The target is transcription elongation factor 1 homolog: MGKRKSSSKKPTGSKRPPPLDTVFTCLFCNHEKAVSCKIDEKARIGYLSCKICGQKFSADTNPLDQPIDVYSLWIDACEDVANEQER

The starting binder is a nanobody, numbered sequentially along its chain: EVQLVESGGGVVQPGGSLRLSCAASGFDFSRYSMYWYRQAAGIERELIASILGDGYARYVKSVKGRFTISRDNSENTMYLQMNSLRAEDTGLYYCAKRDLPGLLDPSRRPPLEFYWGQGTLVTVSS

All structures and binding effects described here are computed, not measured.

The first mutant carries Y56M in CDR2 and ranks level with the starting nanobody, which remains the template, the best design so far. Methionine lies against target L20 just as tyrosine does, suggesting that this contact does not need an aromatic ring.

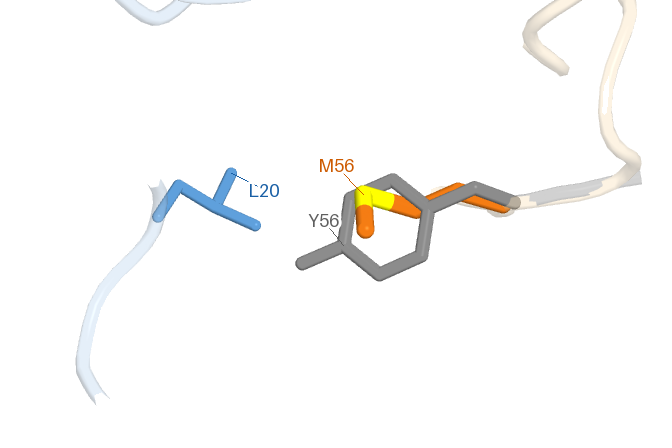
Y56M beside target L20, with the old side chain in gray, the new one in orange and the target in blue. Only one of the repeated predictions is pictured each time, with dashes for its possible hydrogen bonds; some don't hold up in repeat predictions, and the text doesn't count them.

The CDR3 swap L104I is computed to be neutral and is set aside. Leucine rests on target C78, whereas its isomer finds no lasting partner. The contact with C78 therefore seems to contribute little in this template.

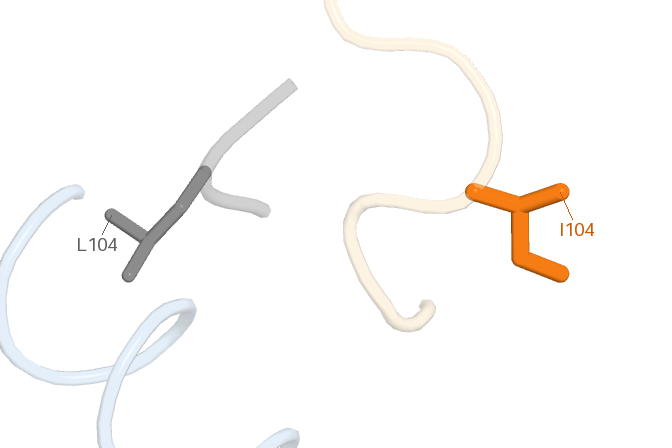
L104I, with the old binder superposed on the new pose and no target residue near enough to draw.

R98N, also in CDR3, gives a poorer predicted binder. Arginine hydrogen-bonds to the backbone of target D60 and leans on target L73. The mutant cannot be placed reliably on the target, but asparagine is probably too short to serve both sites, and it lacks a positive charge to complement this acidic surface.

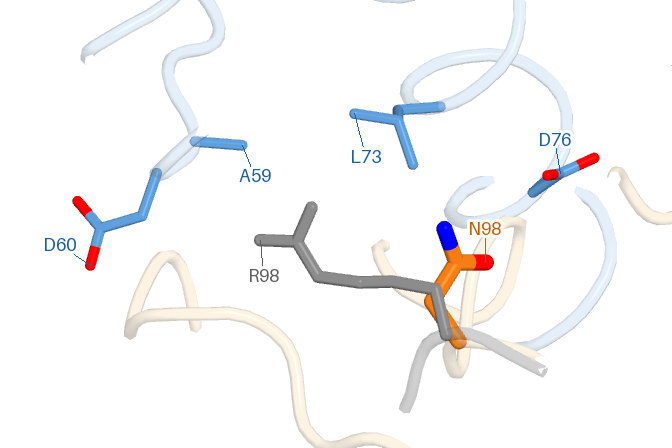
R98N overlaid on the template's pose, with target A59, D60, L73 and D76.

A mutant combining S33Q in CDR1, D54T in CDR2, and L100I and F114L in CDR3 ranks lower. Of the original residues, only L100 is firmly engaged, against target L73, D76 and A77. A β-branched isoleucine may fit that helix less well, but the mutant's binding mode is uncertain and no single swap can be blamed.

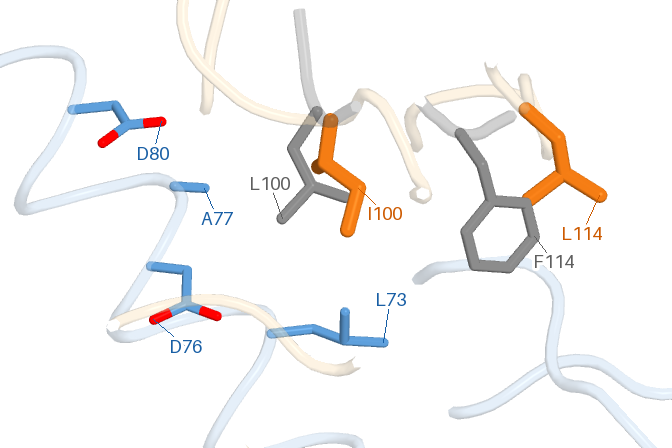
L100I and F114L, shown with target L73, D76, A77 and D80.

Together, R31W, S50I, R58N and R98Q, spread over the three CDRs, are computed to be unfavorable. In the template, binder R31 and R58 form salt bridges with target E79 and D69, binder R98 bonds to the target backbone, and binder S50 grazes target L64. No dependable complex emerges for the mutant. Removing so much positive charge opposite an acidic face is a plausible cause.

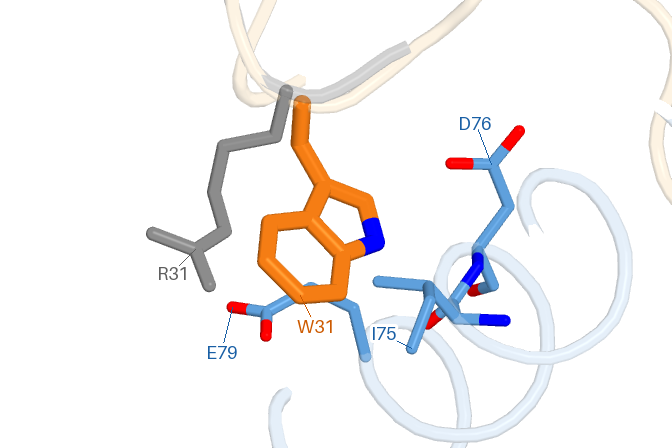
R31W superposed on the template's pose, near target I75, D76 and E79.

With L52R in CDR2 and L103V, P106L and P110I in CDR3, the nanobody ranks far higher, and this mutant becomes the template. Binder I110 keeps proline's contacts with target F57 and A59 and its backbone hydrogen bond to target D60, while adding backbone pairing with target S58. Unlike proline, isoleucine has an amide hydrogen to offer a strand edge.

Binder R52 gives up leucine's contact with target I68 for a salt bridge to target D69, and binder R58 leaves that aspartate to hydrogen-bond with target Q66. Binder V103 and L106 make little or no contact. The extended strand pairing is an attractive explanation, although the swaps are not tested separately.

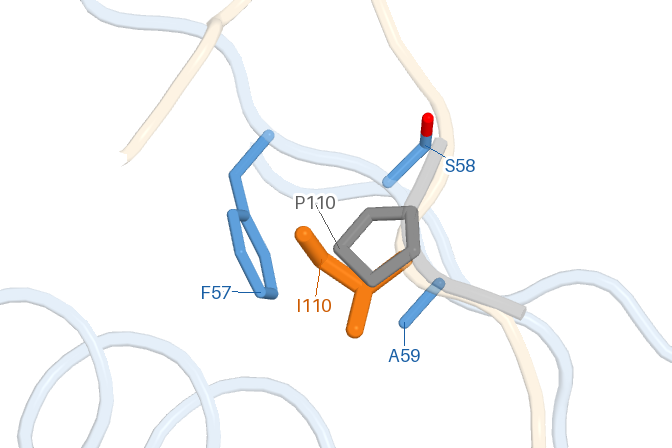
P110I alongside target F57, S58 and A59.

Y32N in CDR1 makes a better predicted binder and is carried forward. Tyrosine presses against target D76, which the smaller asparagine only brushes, so the swap may relieve crowding of a carboxylate that prefers water. Distant adjustments could also matter: binder L106 settles onto target F57 and A77, and binder R52 exchanges its salt bridge for packing against target I68.

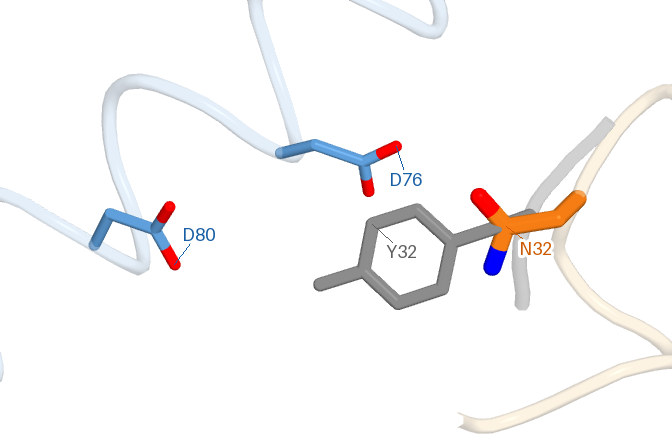
Y32N near target D76 and D80.

The combination of Y35T, R52W, R108Q and I110P, involving all three CDRs, is computed to be strongly unfavorable. In the template, binder Y35 and R108 are marginal to the interface, R52 meets target I68, and I110 pairs with the target strand. The mutant has no well-defined placement. Restoring proline removes the amide hydrogen at 110, a likely cost, though the other swaps may share responsibility.

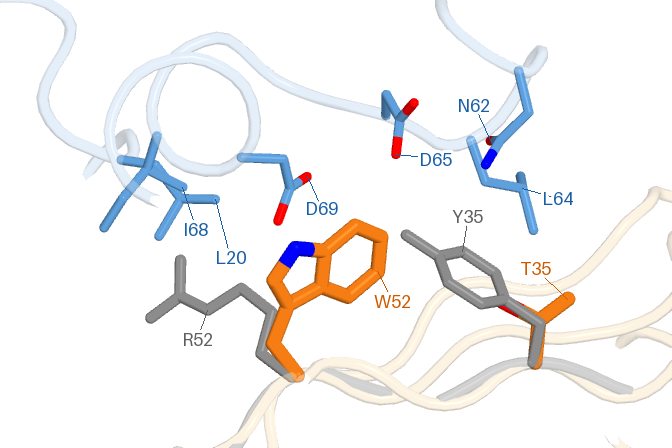
R52W and Y35T overlaid on the template's pose, with target L20, N62, L64, D65, I68 and D69.

The CDR1 mutant N32F ranks lower. Phenylalanine restores close contact with target D76, and binder L100 loses its hold on target A77. Since both tyrosine and phenylalanine trail asparagine, the drawback at this position appears to be the bulky ring, with or without a hydroxyl.

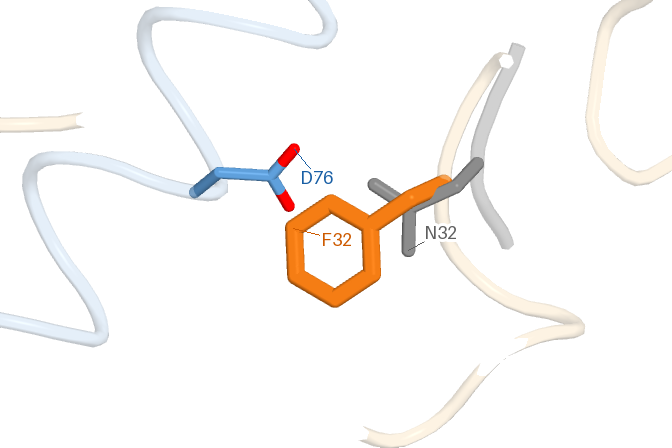
N32F next to target D76.

L112Y in CDR3 yields a much poorer predicted binder. Like leucine, tyrosine covers target D60, T61 and N62, and it even adds a backbone hydrogen bond to D60. Elsewhere, however, binder L100 and L106 separate from target A77, and L106 also from target V81. The larger residue seems to be accommodated at the expense of the loop's fit against the helix.

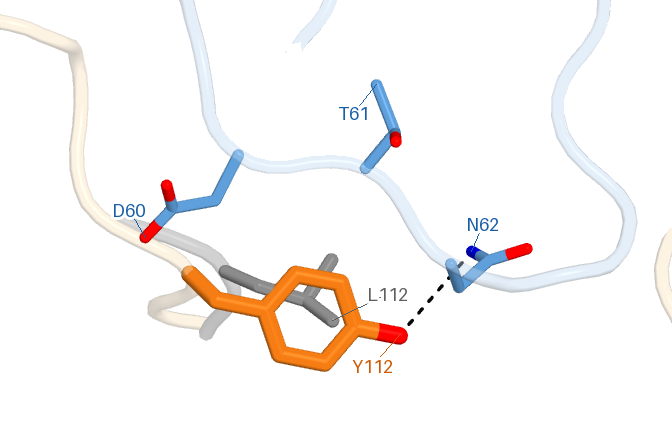
L112Y with target D60, T61 and N62.

D28T and S33N in CDR1, joined by L104Y and E113Y in CDR3, leave the ranking essentially unchanged and are not retained. Binder N33 gains a hydrogen bond to target D69, but Y104 merely skims target V81, where leucine nestles against both A77 and V81. Other CDR3 packing on target F57 and D60 is lost, while binder positions 28 and 113 stay unengaged. Gains and losses may cancel.

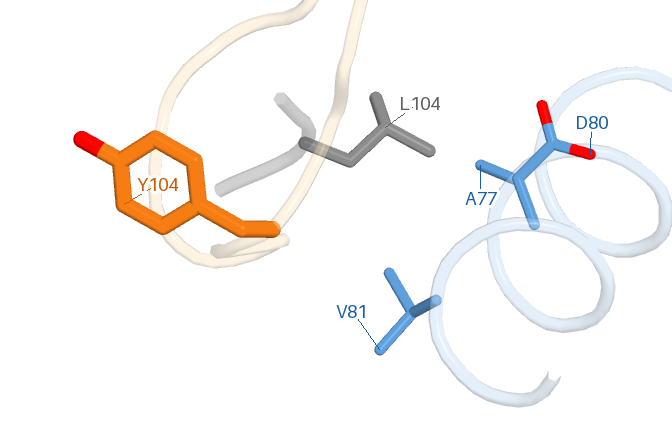
L104Y near target A77, D80 and V81.

Y35R, at the end of CDR1, is computed to be unfavorable. Tyrosine makes only glancing contact with target N62 and D65, whereas arginine forms a salt bridge with D65. The contacts do not explain the decline, but the case shows that a new ion pair is no guarantee of improvement.

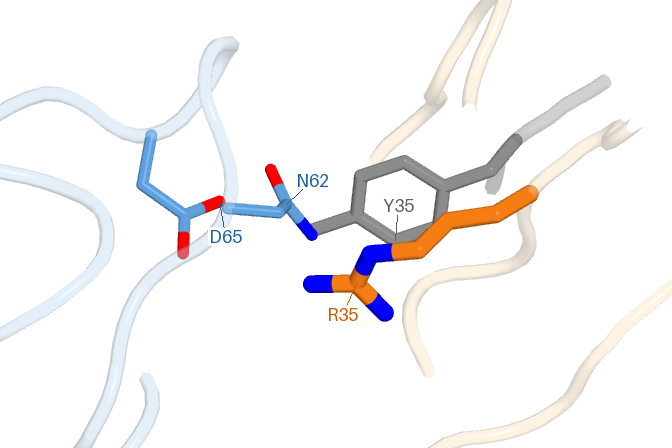
Y35R beside target N62 and D65.

The mutant bearing L112E in CDR3 ranks far lower. Glutamate makes a backbone hydrogen bond to target D60, but it forfeits leucine's packing and brings negative charge close to target D65. Binder L104 and L106 lose nonpolar contacts as well. Repulsion may contribute, yet uncharged tyrosine is also costly here, so leucine's size and shape probably help to seat the whole loop.

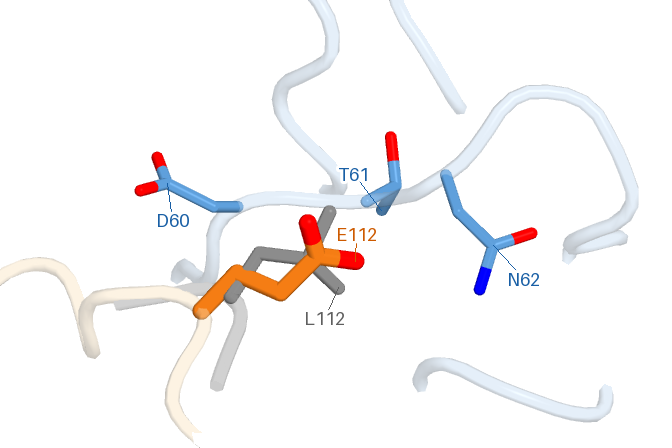
L112E with target D60, T61 and N62.

Y59I in CDR2 is neither a better nor a poorer predicted binder, and the template stands. Either side chain only just reaches target L64. Framework residue L47 of the binder picks up a contact with target P63, to no evident benefit.

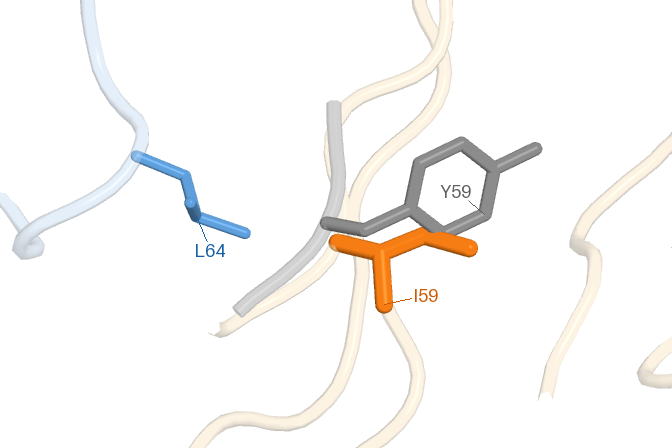
Y59I near target L64.

The CDR3 swap F114Y is computed to be favorable and enters the template. Phenylalanine sits at the fringe of target N62, and tyrosine turns that proximity into a hydrogen bond. Because the side chains differ only by a hydroxyl, this bond to the target loop is the most likely source of the gain.

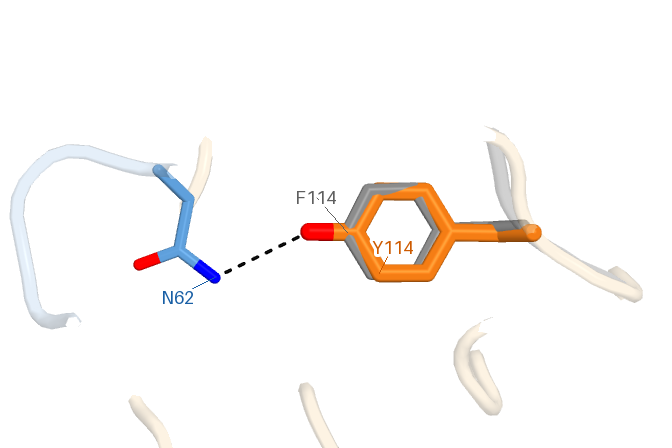
F114Y beside target N62.

Changing CDR3 with G102S, I110L, P111L and Y114L produces a much poorer predicted binder. Binder positions 102 and 111 remain peripheral, and L110 preserves the strand pairing while reaching target L73. However, L114 cannot replace tyrosine's hydrogen bond to target N62, and binder L100 slips from target L73, D76 and A77 toward D80. These losses apparently outweigh the contacts gained, although the share of each swap is unknown.

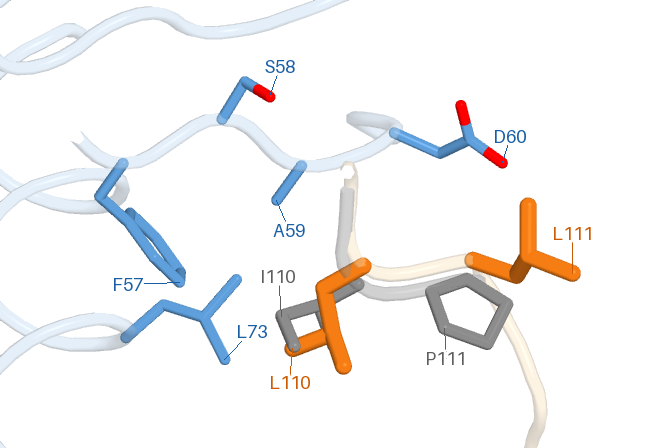
I110L and P111L, shown with target F57, S58, A59, D60 and L73.

A mutant with Y56Q and Y59M in CDR2 and L100R and R109E in CDR3 ranks lower. The CDR2 positions hardly engage the target before or after. Binder R100 forms salt bridges with target D76 and D80 but lacks leucine's contact with target A77. At binder position 109, a salt bridge to target D60 gives way to neighboring negative charges. That reversal is a reasonable suspect, though it is not isolated.

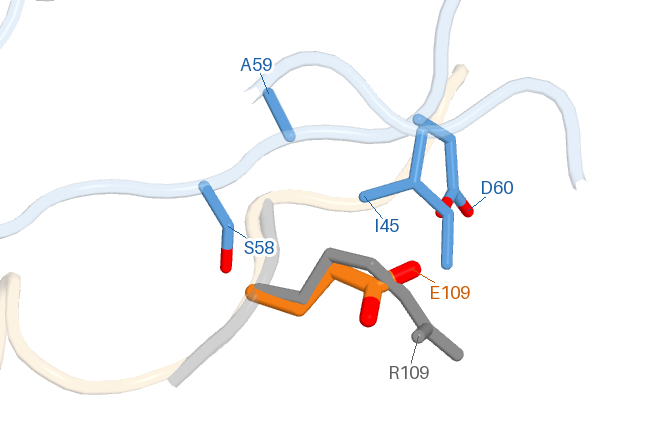
R109E among target I45, S58, A59 and D60.

For G53P in CDR2, the computed effect is negligible, and glycine is kept. Neither residue holds a contact with the target, and the loop seems to tolerate the more restricted backbone.

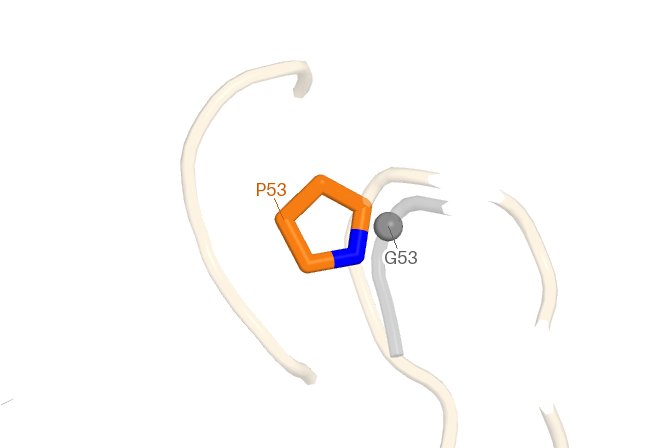
G53P, with no target residue close enough to be shown.

S33F in CDR1 is computed to be unfavorable. Serine scarcely meets target D69, whereas phenylalanine lies against both I68 and D69 of the target, and binder R58 loses its hydrogen bond to the backbone of target L64. Asparagine is tolerated here within a combined mutant, so the difficulty may be a large nonpolar ring beside a carboxylate.

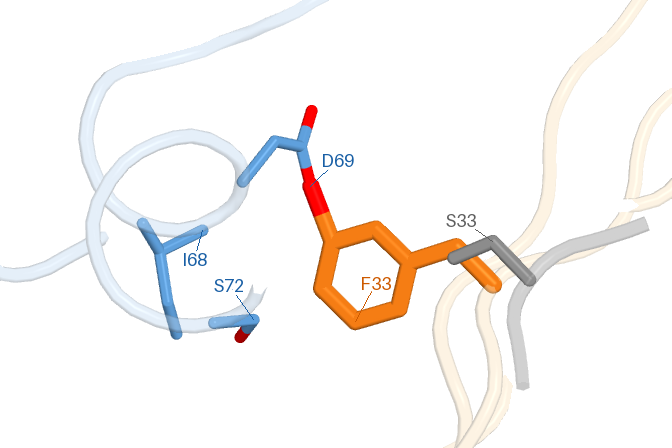
S33F with target I68, D69 and S72.

The best design overall carries Y32N, L52R, L103V, P106L, P110I and F114Y. It ranks far higher than the starting nanobody, and its interface is predicted with confidence.

Its sequence is: EVQLVESGGGVVQPGGSLRLSCAASGFDFSRNSMYWYRQAAGIERELIASIRGDGYARYVKSVKGRFTISRDNSENTMYLQMNSLRAEDTGLYYCAKRDLPGVLDLSRRIPLEYYWGQGTLVTVSS

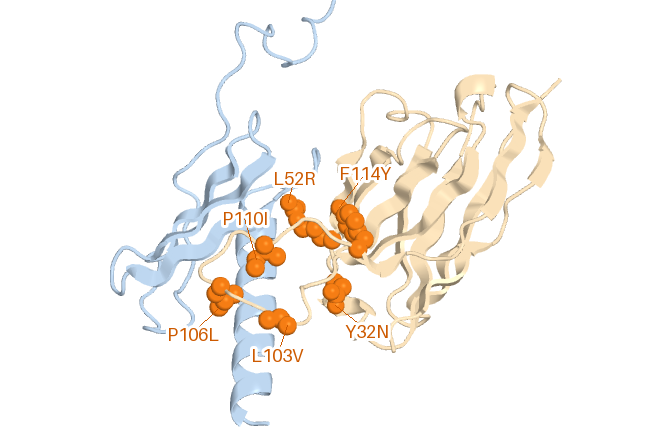
The final complex, with the target in pale blue, the binder in pale orange and the side chains that differ from the start as orange spheres.

Against this target, the predictions favor a CDR3 that pairs with a strand while covering the adjacent helix. Binder position 110 is best served by a nonpolar residue with a backbone amide hydrogen, such as isoleucine, lying on target F57 and A59 and pairing with target S58 and D60. Leucines at binder positions 100, 104 and 106 cover the target helix from L73 to V81. Leucine at 112 fits target D60 through N62, and tyrosine at 114 supplies a hydrogen bond to that asparagine.

Around this core, the favored design keeps arginines at binder positions 31, 58, 98 and 109, which engage target E79, the L64 backbone, the D60 backbone and the D60 carboxylate, respectively. Binder L47, S50 and V60 surround target L64, and binder R52 rests on target I68. Small polar side chains are preferred at binder positions 32 and 33.

The predictions disfavor aromatic rings at those two positions, tyrosine or glutamate at 112, arginine at 35 and a shortened side chain at 98. Combined mutants also caution against proline at 110 and negative charge at 109. An added hydrogen bond or salt bridge is not expected to pay if CDR3 loses its packing against the target helix.